Designing a minibinder for a winged helix-turn-helix regulator

The surface our binder covers is mostly helical and rich in polar and positively charged side chains. It belongs to a winged helix-turn-helix transcriptional regulator from an Anaerolineae bacterium.

Target sequence: MEDLSHSDAERQADIFSVLSNPKRILILRALAEGELSVGDVAQMVDISMQNASHHLRLMKDKGILIRHRKGQSIFYQIAAPEIVAGILEMDPDPAELKDE

Starting binder, 93 residues: HSLSPQERAKRGLELVVKELSGIPGFEKHSKIIKAAKDLLSKDSSKEAYREIYESSGFTSFLDFAFNTLDQQGNQKLLSELHFLPDFLEEMVQ

Predicted starting complex, target first:
Amino acid sequence: MEDLSHSDAERQADIFSVLSNPKRILILRALAEGELSVGDVAQMVDISMQNASHHLRLMKDKGILIRHRKGQSIFYQIAAPEIVAGILEMDPDPAELKDE
Amino acid sequence: HSLSPQERAKRGLELVVKELSGIPGFEKHSKIIKAAKDLLSKDSSKEAYREIYESSGFTSFLDFAFNTLDQQGNQKLLSELHFLPDFLEEMVQ
Repeated sequence: MEDLSHSDAERQADIFSVLSNPKRILILRALAEGELSVGDVAQMVDISMQNASHHLRLMKDKGILIRHRKGQSIFYQIAAPEIVAGILEMDPDPAELKDE
Repeated sequence: HSLSPQERAKRGLELVVKELSGIPGFEKHSKIIKAAKDLLSKDSSKEAYREIYESSGFTSFLDFAFNTLDQQGNQKLLSELHFLPDFLEEMVQ
């Protein structure tokens, strides 16, 4: 009999807790098409580089993002595409569902 | 010479106690501010630093702090706070 994994549920709860912040949702949307530097994220989300770095680091520590260095710059990308699938597939405005 | 991880973490926690605690809204994070004061008052263990660093209260504190300082345009405190999570992570390795 396969047991319920309490550790998987705790990991998922951590991920949802991280994603329950609107700035981190915007960061995921910004990263949807590829990796970005901290400066690029800050510009696209309209927050300071320090604030962006805080969010990106938290998301990396929780396994949502991975980080790598290219020369003098640090870049982040989505580690697990399934995390964003539902968010990226959401229709942001129900009025835009009208049949054309 | 460069500062040790503990010295850098302590400087960051001094920022929390001395610069952030008086800004409106930070009273909601009094547990984190008290924990920072306790850590600074003695030669605290790595485990004491880890308890703060890994708490959900610290994450909430940082979310609030960075957002508040952004809204205020407080570049000085933003730059100083920026390194605190890294210093704590390095301290608790």

Every structure and binding outcome here is computed rather than measured. Each variant makes replacements in the working design, the best binder so far.

1. Problem: Binder Glu51, in helix 3, has no steady target contact. Does Glu51→Lys make the association less stable? Solution: Yes, it is predicted to be far less stable. Direct contacts do not explain this, though added positive charge may suit this basic surface poorly.

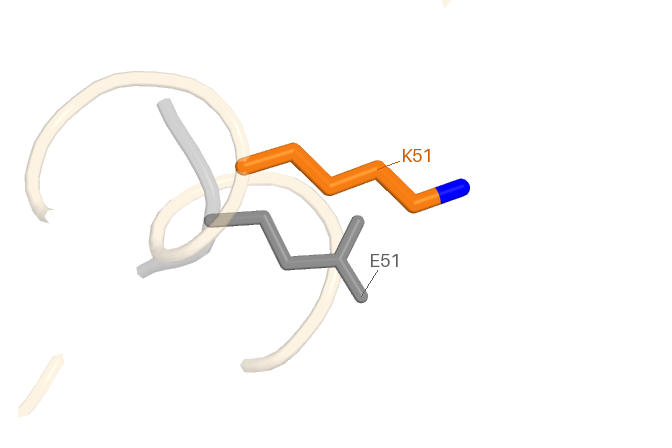
Glu51→Lys, old side chain gray and new orange, with no target residue (otherwise blue) near enough to draw. Dashes in these pictures mark polar contacts in a single prediction; the text follows the consensus of the predictions, so the two can differ.

2. Problem: Binder Asp70, in helix 4, hydrogen-bonds to target Ser48 and Asn51, while Leu78, in helix 5, rests against target Gln50. Is binding impaired by Asp70→Tyr + Leu78→Tyr? Solution: Yes, severely in the prediction, which finds no reliable pose. Bulky rings may crowd the site, but neither replacement can be blamed alone.

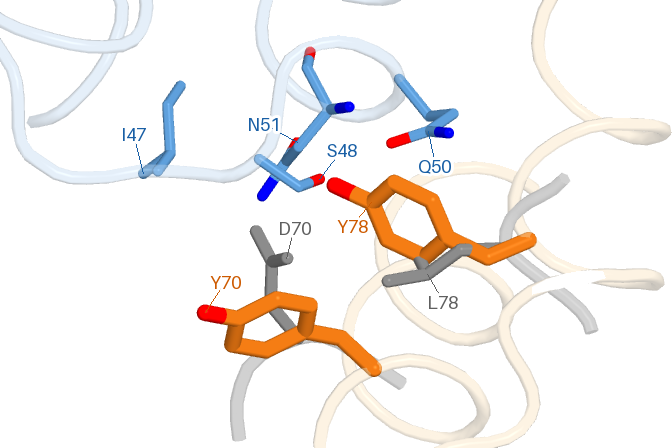
Asp70→Tyr + Leu78→Tyr, overlaid on the earlier pose beside target Ser48, Gln50 and Asn51.

3. Problem: In binder helix 4, Leu62 touches target His54, Phe66 covers Gln50, Asn51 and His54, and Asp70 bonds to Ser48 and Asn51. What would you expect from Leu62→Val + Phe66→Pro + Asp70→Asn? Solution: Expect much weaker binding. No convincing complex emerges, perhaps partly because proline removes the ring and disrupts the helix.

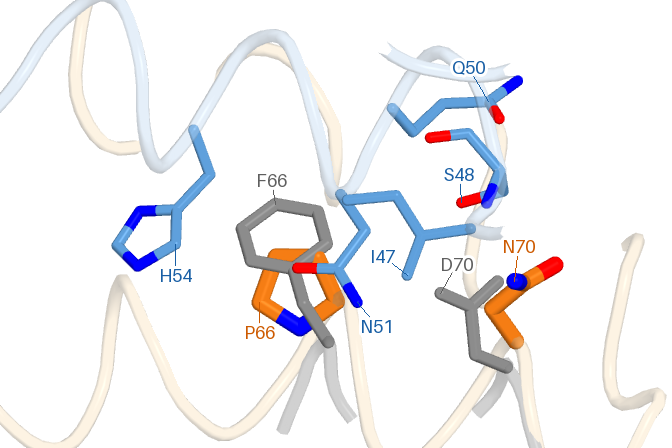
Phe66→Pro + Asp70→Asn, overlaid on the earlier pose beside target Ser48, Gln50, Asn51 and His54.

4. Problem: Binder Asp86, in helix 5, forms a salt bridge with target Arg57. Asp86→Pro: keep or toss? Solution: Toss; predicted binding worsens sharply, leaving the placement uncertain. Proline has neither a charge nor a backbone amide hydrogen, so both bridge and helix probably suffer.

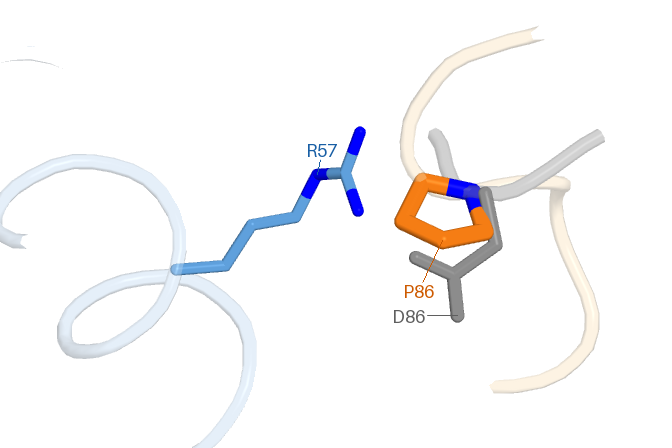
Asp86→Pro, overlaid on the earlier pose beside target Arg57.

5. Problem: Binder Gly57, in helix 4, has no lasting target contact, while Asp70 bonds to target Ser48 and Asn51. Would Gly57→Ala + Asp70→Glu be a gain or a loss for binding? Solution: A predicted gain, and this becomes the working design. Glu70 keeps those bonds and also reaches target Ile47. Alanine may steady the helix, so either replacement could be responsible.

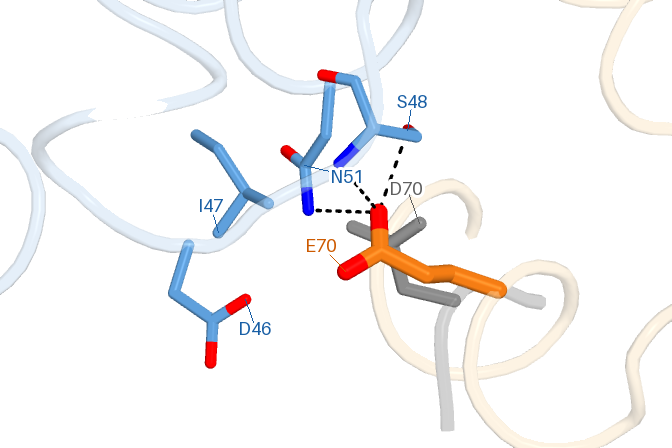
Asp70→Glu beside target Ile47, Ser48 and Asn51.

6. Problem: Binder Leu62 lies against target His54. Claim: the Leu62→Phe variant binds better than the working design. Agree or disagree? Solution: Disagree; it is predicted to bind far worse, without a dependable pose. The space beside His54 may be too tight for a ring.

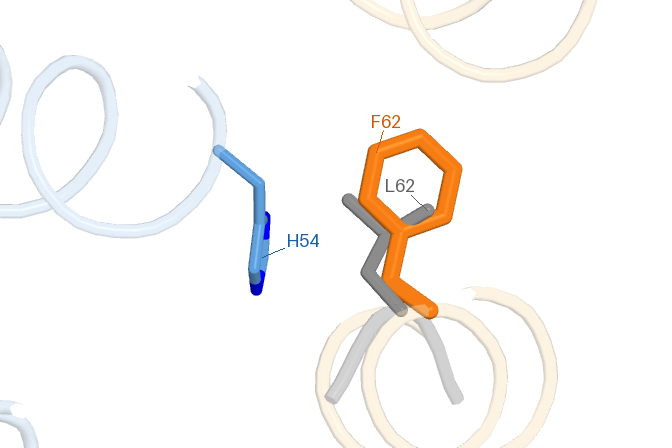
Leu62→Phe, overlaid on the earlier pose beside target His54.

7. Problem: Binder Pro85, in helix 5, leans on target Arg57. Does Pro85→Glu make the association less stable? Solution: No, the modelled association becomes more stable, and Glu85 is carried forward. It touches target His54 and Arg57, hydrogen-bonding to the first and, through the backbone, to the second. Binder Glu89 gains salt bridges to target Lys60 and Arg67, although binder Asp63 and Asn67 lose hydrogen bonds to target Asn21 and Asn51, respectively. A more regular helix and complementary charge plausibly outweigh those losses.

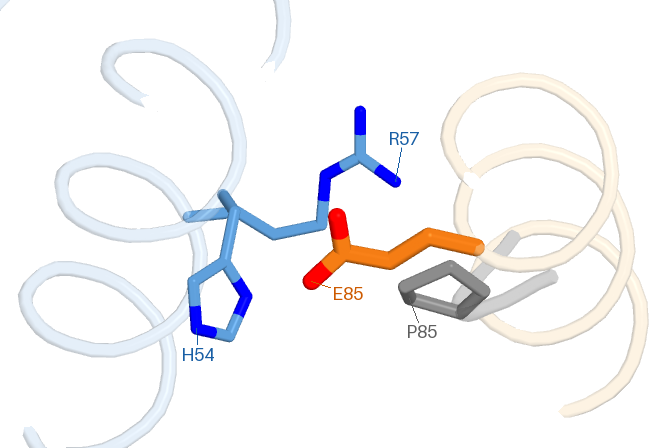
Pro85→Glu beside target His54 and Arg57.

8. Problem: Binder Leu62 and Phe66 both meet target His54, and Glu89, in helix 5, pairs with target Arg57, Lys60 and Arg67. Is binding impaired by Leu62→Val + Phe66→Leu + Glu89→Gly? Solution: Yes, predicted binding is badly impaired, with no settled arrangement. Reduced packing and lost charge pairing could both contribute.

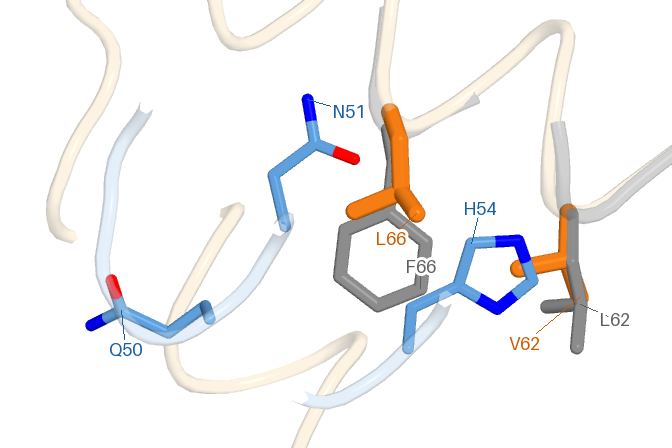
Leu62→Val + Phe66→Leu, overlaid on the earlier pose beside target Gln50, Asn51 and His54.

9. Problem: Binder Phe66 and, from helix 5, His82 both touch target Gln50. What would you expect from Phe66→Gln + His82→Tyr? Solution: Expect far weaker binding. The binder cannot be placed confidently. Glutamine may be a poor substitute for a broad ring, or tyrosine may be too large.

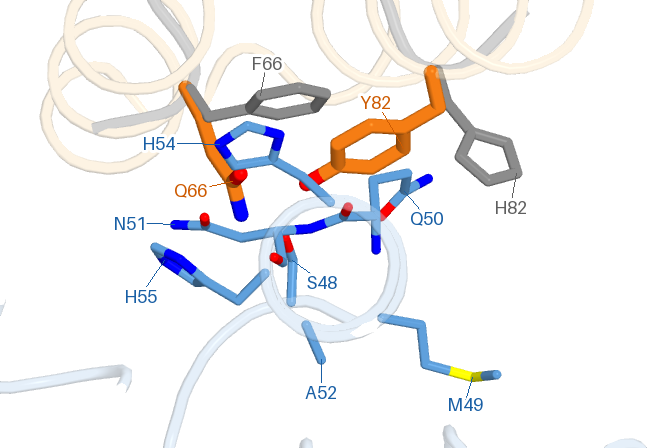
Phe66→Gln + His82→Tyr, overlaid on the earlier pose beside target Gln50, Asn51 and His54.

10. Problem: Binder Tyr53, in helix 3, hydrogen-bonds to target Asp61, Glu70 bonds to target Ser48 and Asn51, and Asp86 pairs with target Arg57. Tyr53→Ile + Glu70→Ile + Asp86→Ser: keep or toss? Solution: Toss; computed binding worsens greatly, and no trustworthy pose remains. Stripping polar partners from across the interface is the likely cause.

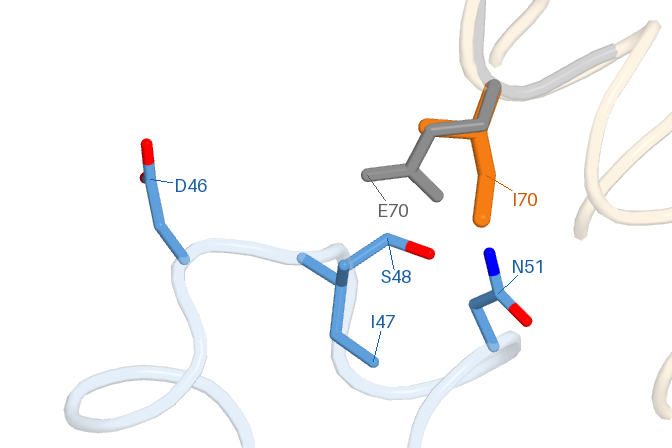
Glu70→Ile, overlaid on the earlier pose beside target Ile47, Ser48 and Asn51.

11. Problem: Binder His82 touches target Gln50, and Glu85 engages target His54 and Arg57. Would His82→Leu + Glu85→Val be a gain or a loss? Solution: Neither; predicted binding is about equal, so the working design stays. Leu82 touches target Gln50 and Ser53, while Val85 holds Arg57 but loses His54. New packing may offset that loss, or both changes may matter little.

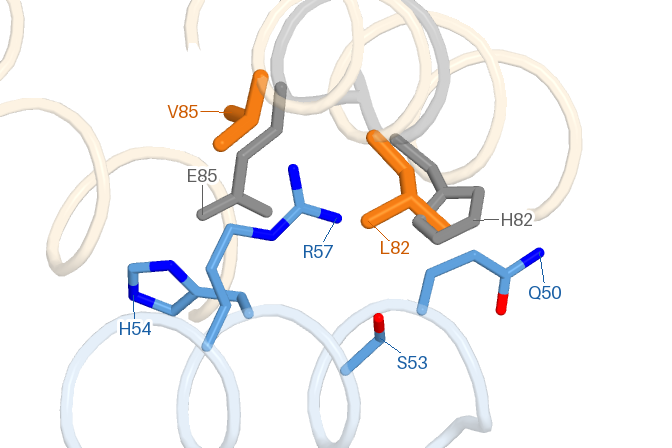
His82→Leu + Glu85→Val beside target Gln50, Ser53, His54 and Arg57.

12. Problem: In binder helix 5, Gln75 grazes target Gln50, Glu85 bonds to His54, and Glu89 bridges Arg57, Lys60 and Arg67. Claim: Gln75→Thr + Glu85→Gln + Glu89→Asp makes a better binder. Agree or disagree? Solution: Disagree; modelled binding is far worse. Thr75 makes no steady contact, and Gln85 loses the His54 hydrogen bond. Asp89 bridges only to Arg67 and remains near the like-charged target Asp61. Its shorter reach is a plausible cause, though not an isolated one.

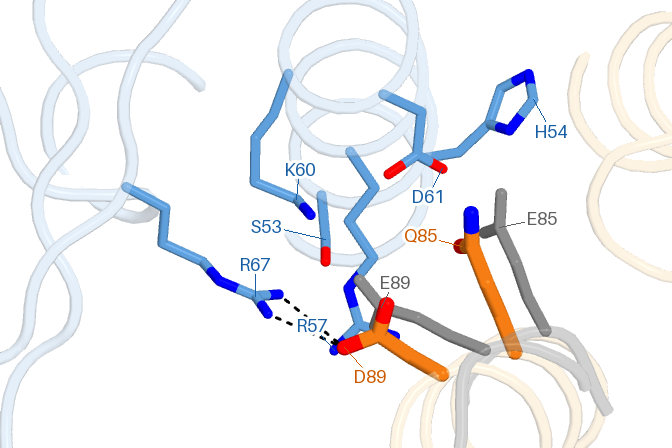
Glu85→Gln + Glu89→Asp beside target His54, Arg57, Lys60, Asp61 and Arg67.

13. Problem: Binder Phe66 and Glu85 contact target His54, while Glu89 meets the target's basic cluster. Does Phe66→Ile + Glu85→Pro + Glu89→Asp make the association less stable? Solution: Yes, much less in the prediction, with no clear docking position. Losing the ring, restoring proline and shortening the acid may all contribute.

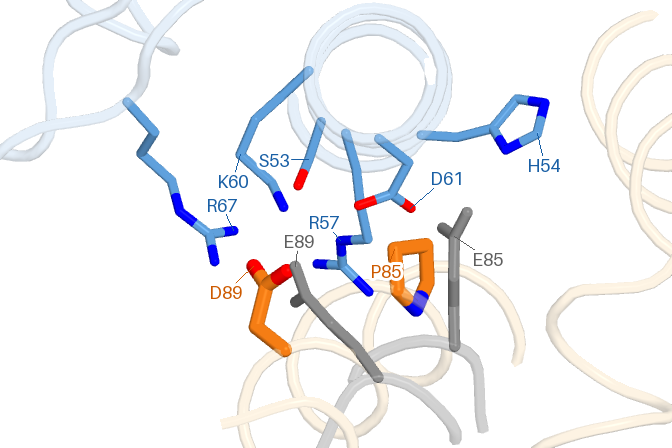
Glu85→Pro + Glu89→Asp, overlaid on the earlier pose beside target His54, Arg57, Lys60 and Arg67.

14. Problem: Binder Tyr53 bonds to target Asp61, while Asp63, in helix 4, forms a salt bridge with target Arg24 and a hydrogen bond with His54. Is binding impaired by Tyr53→Val + Asp63→Tyr? Solution: Yes, heavy impairment is predicted, without a credible pose. Valine lacks a hydroxyl and tyrosine lacks a charge, so both polar links probably suffer.

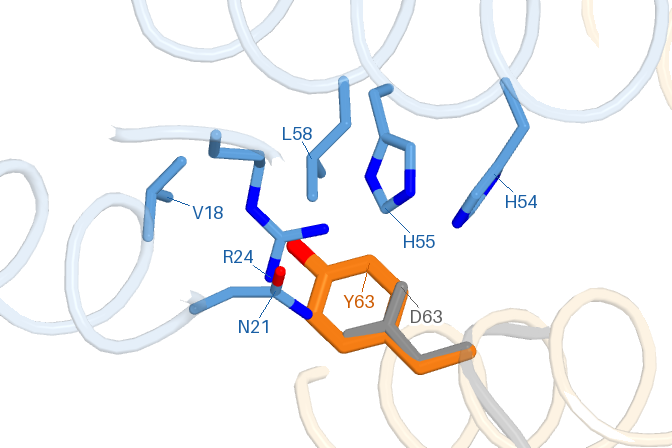
Asp63→Tyr, overlaid on the earlier pose beside target Asn21, Arg24 and His54.

15. Problem: Binder Ile23, in a loop, has no steady target contact. Glu70 touches target Ile47 and bonds to Ser48 and Asn51, while Ser79, in helix 5, bonds to target Gln50. What would you expect from Ile23→Glu + Glu70→Asp + Ser79→Asn? Solution: Expect stronger binding, probably; all three enter the working design. Asp70 keeps the hydrogen bonds and rests against Asn51 instead of Ile47, Asn79 still bonds to Gln50, and Glu23 finds no steady partner. These similar contacts leave the gain unexplained, though extra negative charge may help.

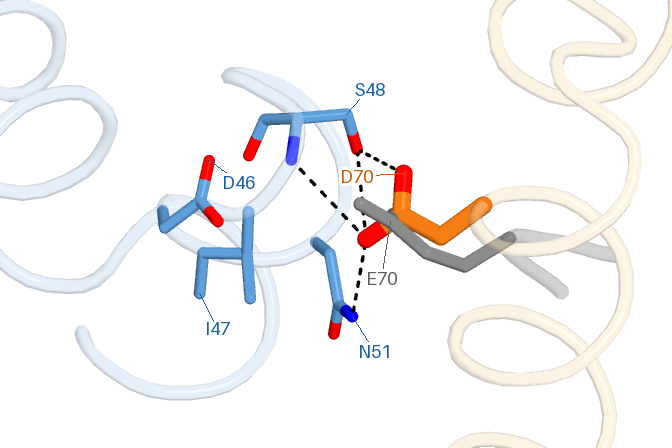
Glu70→Asp beside target Ile47, Ser48 and Asn51.

16. Problem: Binder Phe66 lies across target Gln50, Asn51 and His54. Phe66→Trp: keep or toss? Solution: Toss; predicted binding falls steeply. Trp66 touches the same residues, but binder Glu85 no longer packs against target Arg57. The larger ring may shift how the helices sit.

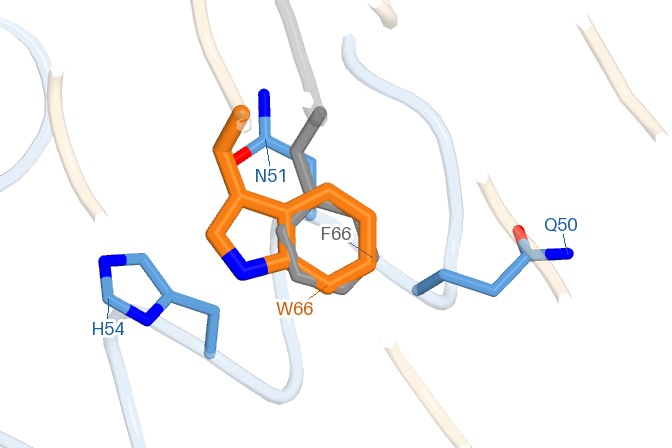
Phe66→Trp beside target Gln50, Asn51 and His54.

The best design is variant 15, predicted to bind far better than the start. It carries Ile23→Glu + Gly57→Ala + Ser79→Asn + Pro85→Glu, with position 70 back at aspartate.

Final sequence: HSLSPQERAKRGLELVVKELSGEPGFEKHSKIIKAAKDLLSKDSSKEAYREIYESSAFTSFLDFAFNTLDQQGNQKLLNELHFLEDFLEEMVQ

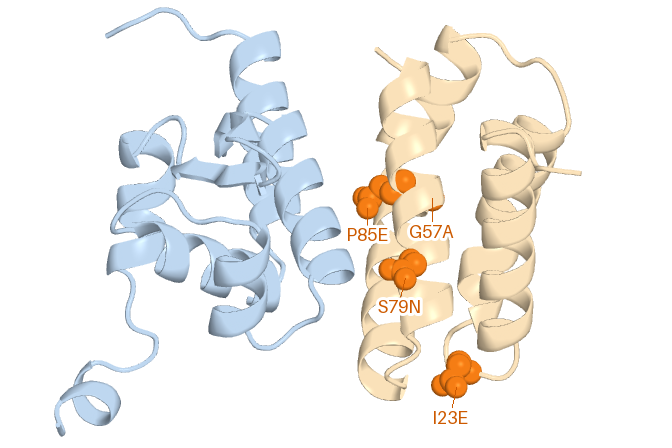
The final complex, with the target pale blue, the binder pale orange and side chains that differ from the start as orange spheres.

What does this target want? On binder helix 4, the predictions favor Leu62 and Phe66 against target His54, Asp63 facing target Arg24, and either acid at position 70 for target Ser48 and Asn51. On helix 5, they favor Glu85, Asp86 and the long Glu89 along the target's Arg57, Lys60 and Arg67, although Val85 is tolerated together with Leu82. Binder Tyr53 and Asn79 supply further hydrogen bonds, while Glu23 and Ala57 have support only in combination with other replacements. The predictions discourage larger rings at binder positions 62 and 66, proline in the contacting helices, lysine at binder position 51, and combinations that strip the acids from positions 63, 70, 86 or 89.